Nanobody edits against the bacterial ribonuclease VapC

The site on VapC posed a problem of mixed chemistry: a largely helical surface where leucine, valine and tyrosine side chains lay among glutamates and arginines. A binder had to cover the nonpolar patches while accommodating both signs of charge.

Target sequence: MLVLADTTVLIDYLRNAPSAERLERLLVRGDVVCTTAINIEEIVRGLRSAERGVATRLVAGLVIVPLGAREGWQAGAWRSHFGARGTTLSQAHCLIAAAALSADALLATGNPKDFPMTEIVVEHWPVGR

Starting nanobody: DVQLVESGGGLVHPGGSLRLSCAASGRTSDLFVMGWFRQAPGKDREFVAAILLFSGRTYYADSVQGRFTISRDNDKNSVYLQMNSLKPEDTAVYYCAASDTLRNLDRAENYDYWGRGTQVTVSS

A model of the two together, with the target as the first chain:
Amino acid sequence: MLVLADTTVLIDYLRNAPSAERLERLLVRGDVVCTTAINIEEIVRGLRSAERGVATRLVAGLVIVPLGAREGWQAGAWRSHFGARGTTLSQAHCLIAAAALSADALLATGNPKDFPMTEIVVEHWPVGR
Amino acid sequence: DVQLVESGGGLVHPGGSLRLSCAASGRTSDLFVMGWFRQAPGKDREFVAAILLFSGRTYYADSVQGRFTISRDNDKNSVYLQMNSLKPEDTAVYYCAASDTLRNLDRAENYDYWGRGTQVTVSS
């Protein structure tokens, strides 16, 4: 099973490692976990100085799903579709969702309400246990 | 540049116990995983146990679960393998291994640093 880890899931691991076992177990058993350049940017933007080394090592074990023209078209379509119906989605969330669709990945996130599109499988990963 | 040095190997009777130590030196702040592999004559190197240095979680091969315990000394960059209820099948050279990346734990190719090994012999 391919899992795309959203920013909230990755930050949860960096800050709640004793309780964030799910991501760790996927990686150590050899499941492929992916993310995008957008997620890395969001992590780095809020990164505490003590977290830099661990964040670098965590990301090194992930597969990066590229964002190309296909993802741009899909993300734009979702933003237009939901915007026309009164729901403003961010560019970042729509591009992350498009990456999940292109990779045929389950999107793991702490904020499933940010990903209302039904073309992808979204799984809520709550912080801690 | 990480160096790993094992100690504590030896000869023991079946049912006995040994404690292996692995001391890490050098750029140890970059390590994510430390663990143990073993290699019996004529066989491939096989995973025994690992500890994740960030989370503290431990993982074991099925063949040693419940008999071996991996632990760490936070102050000394050392990892220990307490081996209880030893069997002749546990006879092998035991290698300390480490990685700076979190990947599949039971594949030897995922580990960047290796010790020279310590012999464990379980024999009547």

All structures and binding outcomes here came from computational prediction, not from measurement. Numbering runs sequentially along each chain rather than by an antibody scheme.

At the start, the nanobody's CDR1 lay against target Arg57, CDR2 met target Glu24 and the patch around Tyr13, and CDR3 ran past target Val28. Each mutant was compared with the baseline, the best design up to that point. All edits were to the binder.

Mutant 1. Here Leu52 to Pro in CDR2 and Asp106 to Tyr in CDR3 were examined. Predicted binding was enhanced, and this became the baseline. Proline rested on target Glu24 as leucine had. Tyr106 grazed target Val28 and Arg29, where aspartate had made no lasting contact, while binder Phe54 lost target Ala17. These small shifts did not clearly explain the gain.

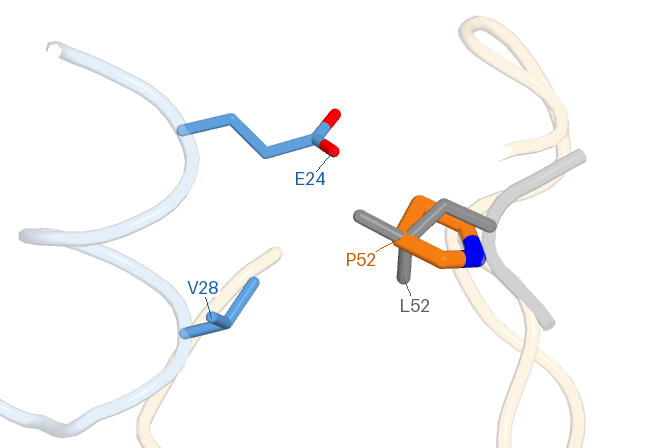
Leu52 to Pro near target Glu24 and Val28, with the old side chain gray, the new one orange and target residues blue. These views use one predicted model apiece and draw its polar contacts as dashes; only those that persist from model to model count as bonds in the text.

Mutant 2. Pro52 to Arg and Phe54 to Thr, both in CDR2, were predicted to weaken binding greatly. No reliable pose emerged. Phe54 had covered target Tyr13, Leu14 and Val54, a patch that small, polar threonine would probably fill poorly. Arginine may also have been too long for proline's place against target Glu24.

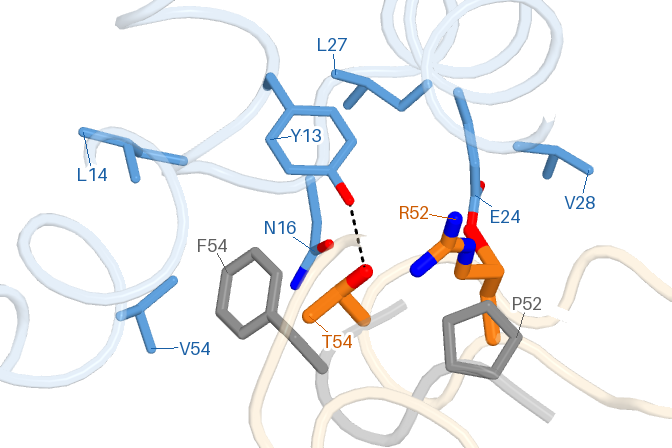
Phe54 to Thr and Pro52 to Arg, with target Tyr13, Leu14, Glu24 and Val54.

Mutant 3. Consequence of Arg103 to Tyr and Leu105 to Pro in CDR3: much weaker predicted binding. The nanobody could not be placed with confidence. Arg103 had only brushed the target, but Leu105 had packed against target Val28 and hydrogen-bonded to it, backbone to backbone. Proline lacks an amide hydrogen and restricts the backbone, making it the likelier cause.

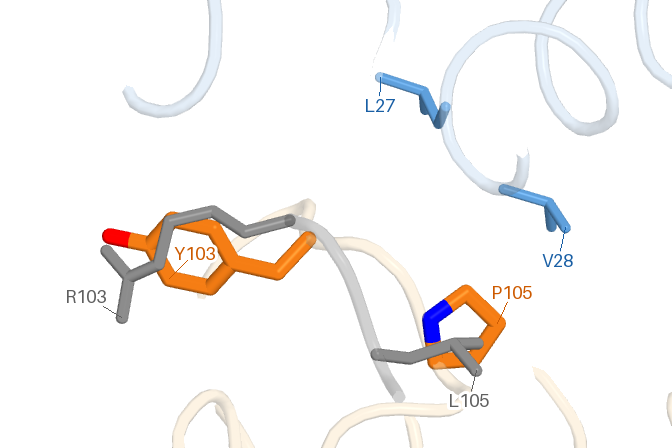
Leu105 to Pro and Arg103 to Tyr, with target Leu27 and Val28.

Mutant 4. This mutant combined Ser29 to Asp in CDR1 with Ser55 to Arg in CDR2. Predicted binding was diminished. Position 29 lost its backbone hydrogen bond to target Arg57. Arg55 replaced serine's hydrogen bond to target Glu24 with a salt bridge and reached target Asn16, but binder Arg57 lost its own bridge to Glu24. The two binder arginines apparently competed for that carboxylate.

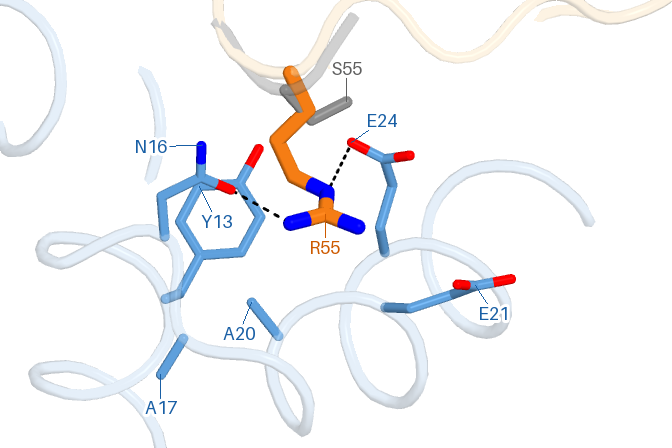
Ser55 to Arg, with target Tyr13, Asn16, Glu21 and Glu24.

Mutant 5. Leu31 to Lys in CDR1 and Arg57 to Trp in CDR2 were predicted to impair binding severely. The modelled pose was uncertain. Binder Arg57 had lain against target Glu21 and formed a salt bridge with Glu24, which neutral tryptophan could not reproduce. Lysine may also have been repelled by target Arg57, which Leu31 had skimmed.

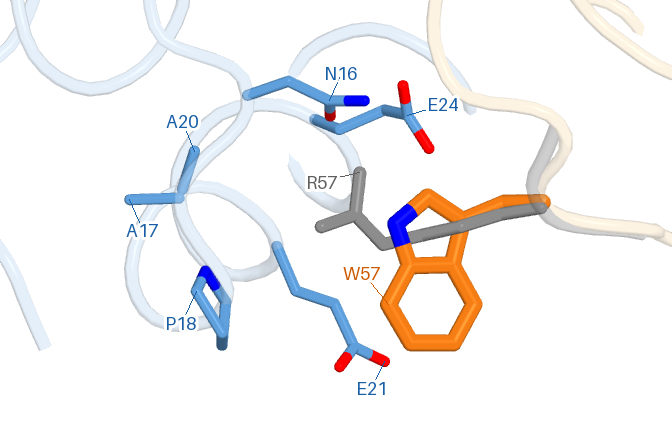
Arg57 to Trp laid onto the earlier design's pose, with target Glu21 and Glu24.

Mutant 6. Consequence of Pro52 to Ile in CDR2 and Leu105 to Ile in CDR3: stronger predicted binding, and a new baseline. Ile52 kept the contact with target Glu24 and extended to Val28, while Ile105 preserved leucine's contacts. Binder Phe54 and Arg57 gained hydrogen bonds to target Asn16 and Ala17, respectively. A better-seated CDR2 was a plausible explanation, though neither edit was isolated.

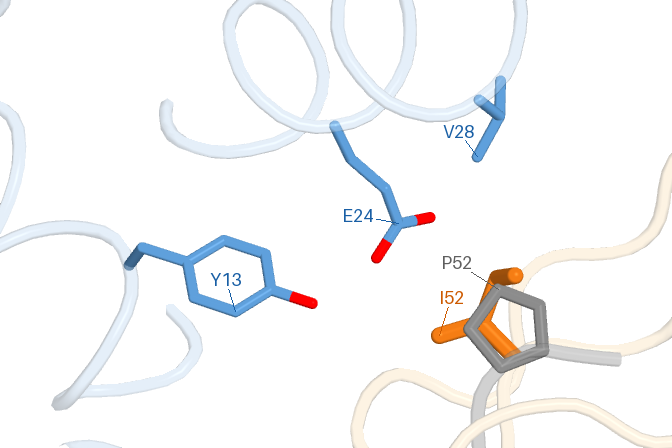
Pro52 to Ile, with target Tyr13, Glu24 and Val28.

Mutant 7. Here Ser55 to Thr in CDR2 and Ile105 to Val in CDR3 were examined. Predicted binding was essentially unaffected, and the baseline stood. Threonine retained the hydrogen bond to target Glu24 and added packing on Tyr13 and Asn16, although binder Phe54 lost its bond to Asn16. Valine held target Val28 as isoleucine had. Both edits conserved the local chemistry, which probably explained the tolerance.

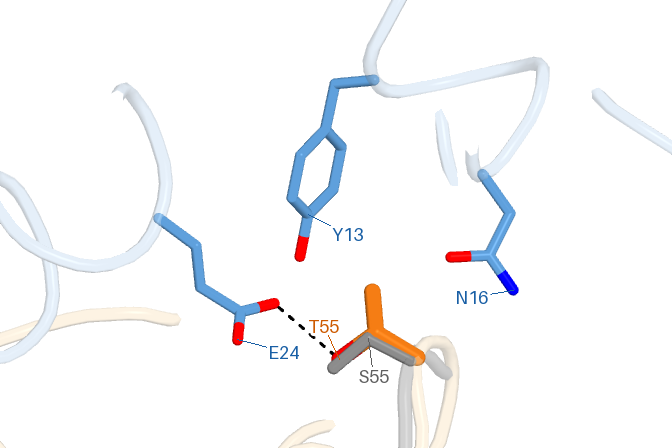
Ser55 to Thr, with target Tyr13, Asn16 and Glu24.

Mutant 8. Phe54 to Leu in CDR2 and Asn104 to Arg in CDR3 were predicted to leave binding about as it was, so neither was kept. Leucine still covered target Tyr13 and Val54, gaining Ala17 but giving up Leu14 and Asn16. Arg104 traded asparagine's hydrogen bond to the target Arg29 backbone for main-chain bonds with Leu27 and Val28. CDR1 also gained hydrogen bonds to target Arg57, so gains and losses may have cancelled.

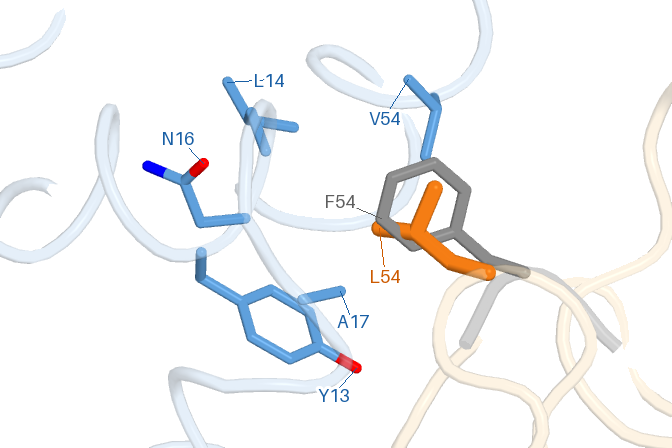
Phe54 to Leu, with target Tyr13, Leu14, Ala17 and Val54.

Mutant 9. Consequence of Phe32 to Glu in CDR1 and Ser55 to Asp in CDR2: sharply weakened predicted binding. No dependable pose was found. Phe32 had rested on target Tyr13, Val54 and Arg57, and Ser55 had hydrogen-bonded to target Glu24. Either new carboxylate could have been costly, one on a largely nonpolar patch and the other facing a like charge.

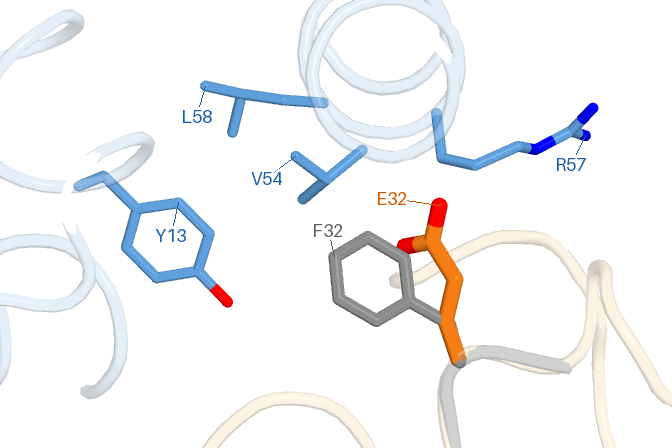
Phe32 to Glu laid onto the earlier design's pose, with target Tyr13, Val54 and Arg57.

Mutant 10. This mutant paired Tyr59 to Val in CDR2 with Asn104 to Phe in CDR3. Predicted binding was greatly diminished. Valine lost tyrosine's hydrogen bond to target Glu24 and scarcely reached Val28. Phe104 stayed on target Gly30 but lost the bond to Arg29. CDR2's bonds to target Asn16 and Ala17 also disappeared. Removing polar anchors from both loops probably accounted for the drop.

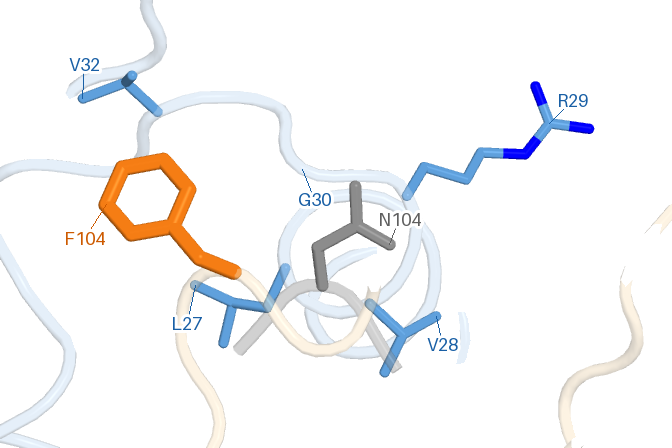
Asn104 to Phe, with target Val28, Arg29 and Gly30.

Mutant 11. Ile52 to Leu in CDR2 and Asp100 to Arg in CDR3 were predicted to weaken binding. Leucine touched the same target residues, Glu24 and Val28, yet CDR2 lost its hydrogen bonds to Asn16 and Ala17. Arg100, like aspartate, made only marginal contact with target Arg57, but brought a like charge near it. Altered branching or repulsion could have been responsible.

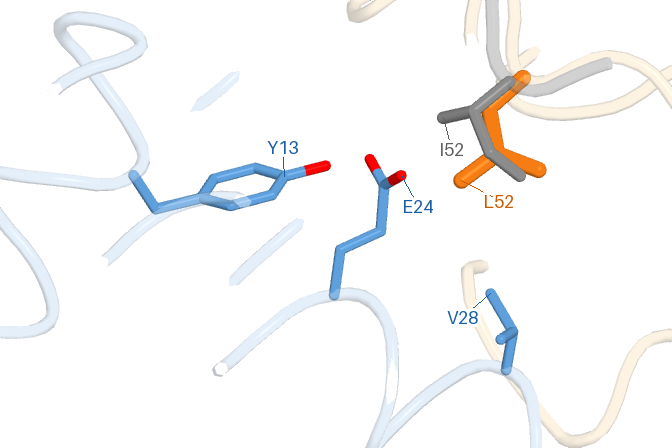
Ile52 to Leu, with target Tyr13, Glu24 and Val28.

Mutant 12. Consequence of Ile52 to Phe in CDR2 and Leu102 to Phe in CDR3: far weaker predicted binding. Both positions lost target Val28. Phe52 touched target Glu24 and Leu27, while Phe102 kept Leu27 and reached Leu23, Leu58 and Gly61. Despite this wider reach, the rings may have been too bulky, since binder Phe54 lost its bond to target Asn16 and Asn104 no longer packed against target Arg29.

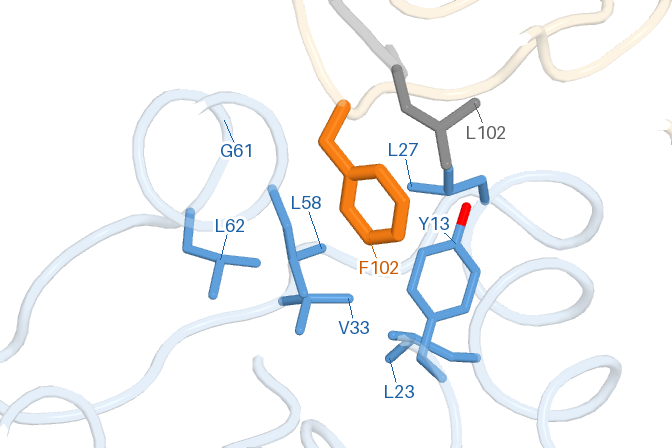
Leu102 to Phe, with target Leu23, Leu27, Leu58 and Gly61.

Mutant 13. Here Phe32 to Tyr in CDR1 and Tyr59 to Glu in CDR2 were examined. Predicted binding fell steeply. Tyr32 gained a hydrogen bond to target Tyr13 but left Val54. Glu59 held neither of tyrosine's partners, target Glu24 and Val28, and may have been repelled by the former. As in mutant 10, replacing Tyr59 coincided with the loss of CDR2's bonds to target Asn16 and Ala17.

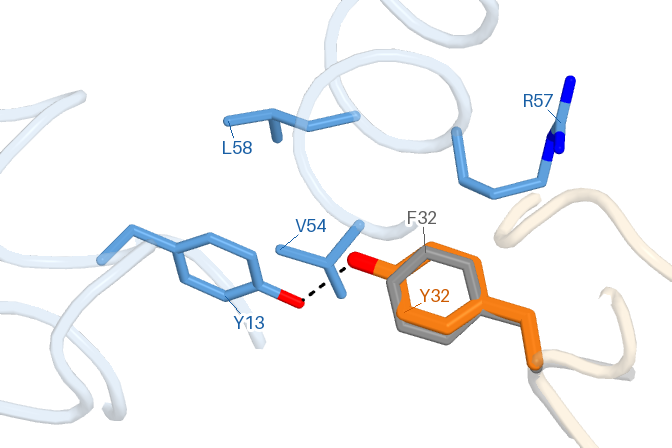
Phe32 to Tyr, with target Tyr13, Val54 and Arg57.

Mutant 14. Ile52 to Arg in CDR2 and Ile105 to Leu in CDR3 were predicted to reduce binding drastically. Arg52 formed a salt bridge with target Glu24 and a hydrogen bond to Tyr13, but the pose shifted and both edited positions lost Val28, backbone bond included. Leu105 had held that bond in earlier baselines, so arginine was the likelier source of the displacement.

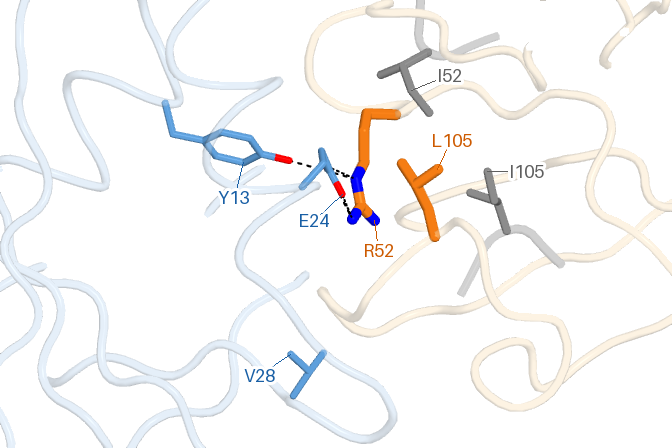
Ile52 to Arg and Ile105 to Leu, with target Tyr13, Glu24 and Val28.

Mutant 15. Consequence of Asp100 to Glu and Thr101 to Leu in CDR3: strengthened predicted binding, and a new baseline. The longer glutamate formed a salt bridge with target Arg57, which aspartate had hardly reached. Leu101 settled on target Ala60, where threonine had lacked a stable contact in the baseline. Binder Asn104 gained a backbone bond with target Leu27. Together these seemingly outweighed the loss of binder Phe54's contacts with target Asn16 and Leu102's with Val28.

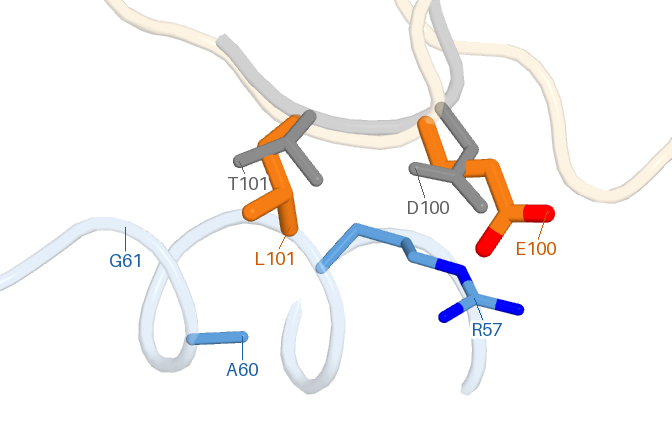
Thr101 to Leu and Asp100 to Glu, with target Arg57, Ala60 and Gly61.

Mutant 15 was the best design overall, with a confidently modelled interface and far better predicted binding than the start. It carried Leu52 to Ile, Asp100 to Glu, Thr101 to Leu, Leu105 to Ile and Asp106 to Tyr.

Final nanobody: DVQLVESGGGLVHPGGSLRLSCAASGRTSDLFVMGWFRQAPGKDREFVAAIILFSGRTYYADSVQGRFTISRDNDKNSVYLQMNSLKPEDTAVYYCAASELLRNIYRAENYDYWGRGTQVTVSS

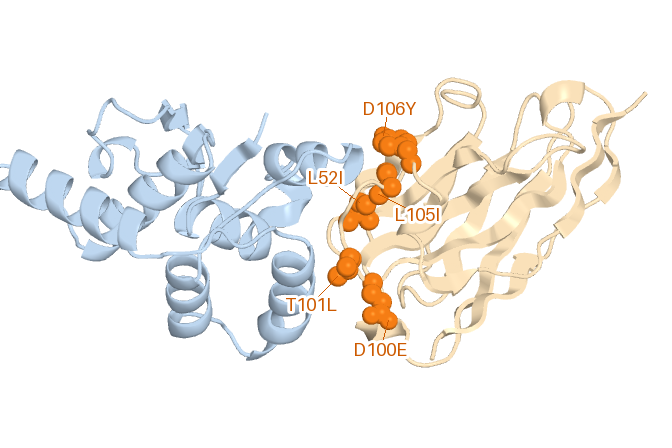
The whole final complex, with the target pale blue, the binder pale orange and side chains that differ from the start as orange spheres.

Because edits came in pairs, the preferences at single positions remained inferences. Around target Glu24, the predictions favored binder Arg57, a small hydroxyl side chain at 55 and Tyr59. Opposite target Arg57, they favored acids that could reach it, Asp30 and Glu100. The nonpolar patch around target Tyr13 and Val54 suited Phe32 and a large hydrophobe at 54. Along target Leu27, Val28 and Ala60, they favored aliphatic side chains at 52, 101, 102 and 105, with the backbone bond from 105 intact. Polar Asn104 and aromatic Tyr106 lay beside target Arg29.

The predictions argued against acids at 32, 55 or 59, extra arginines at 52, 55 or 100, phenylalanine at 52, 102 or 104, and proline at 105. New salt bridges accompanied a predicted gain only when the existing anchors largely stayed in place.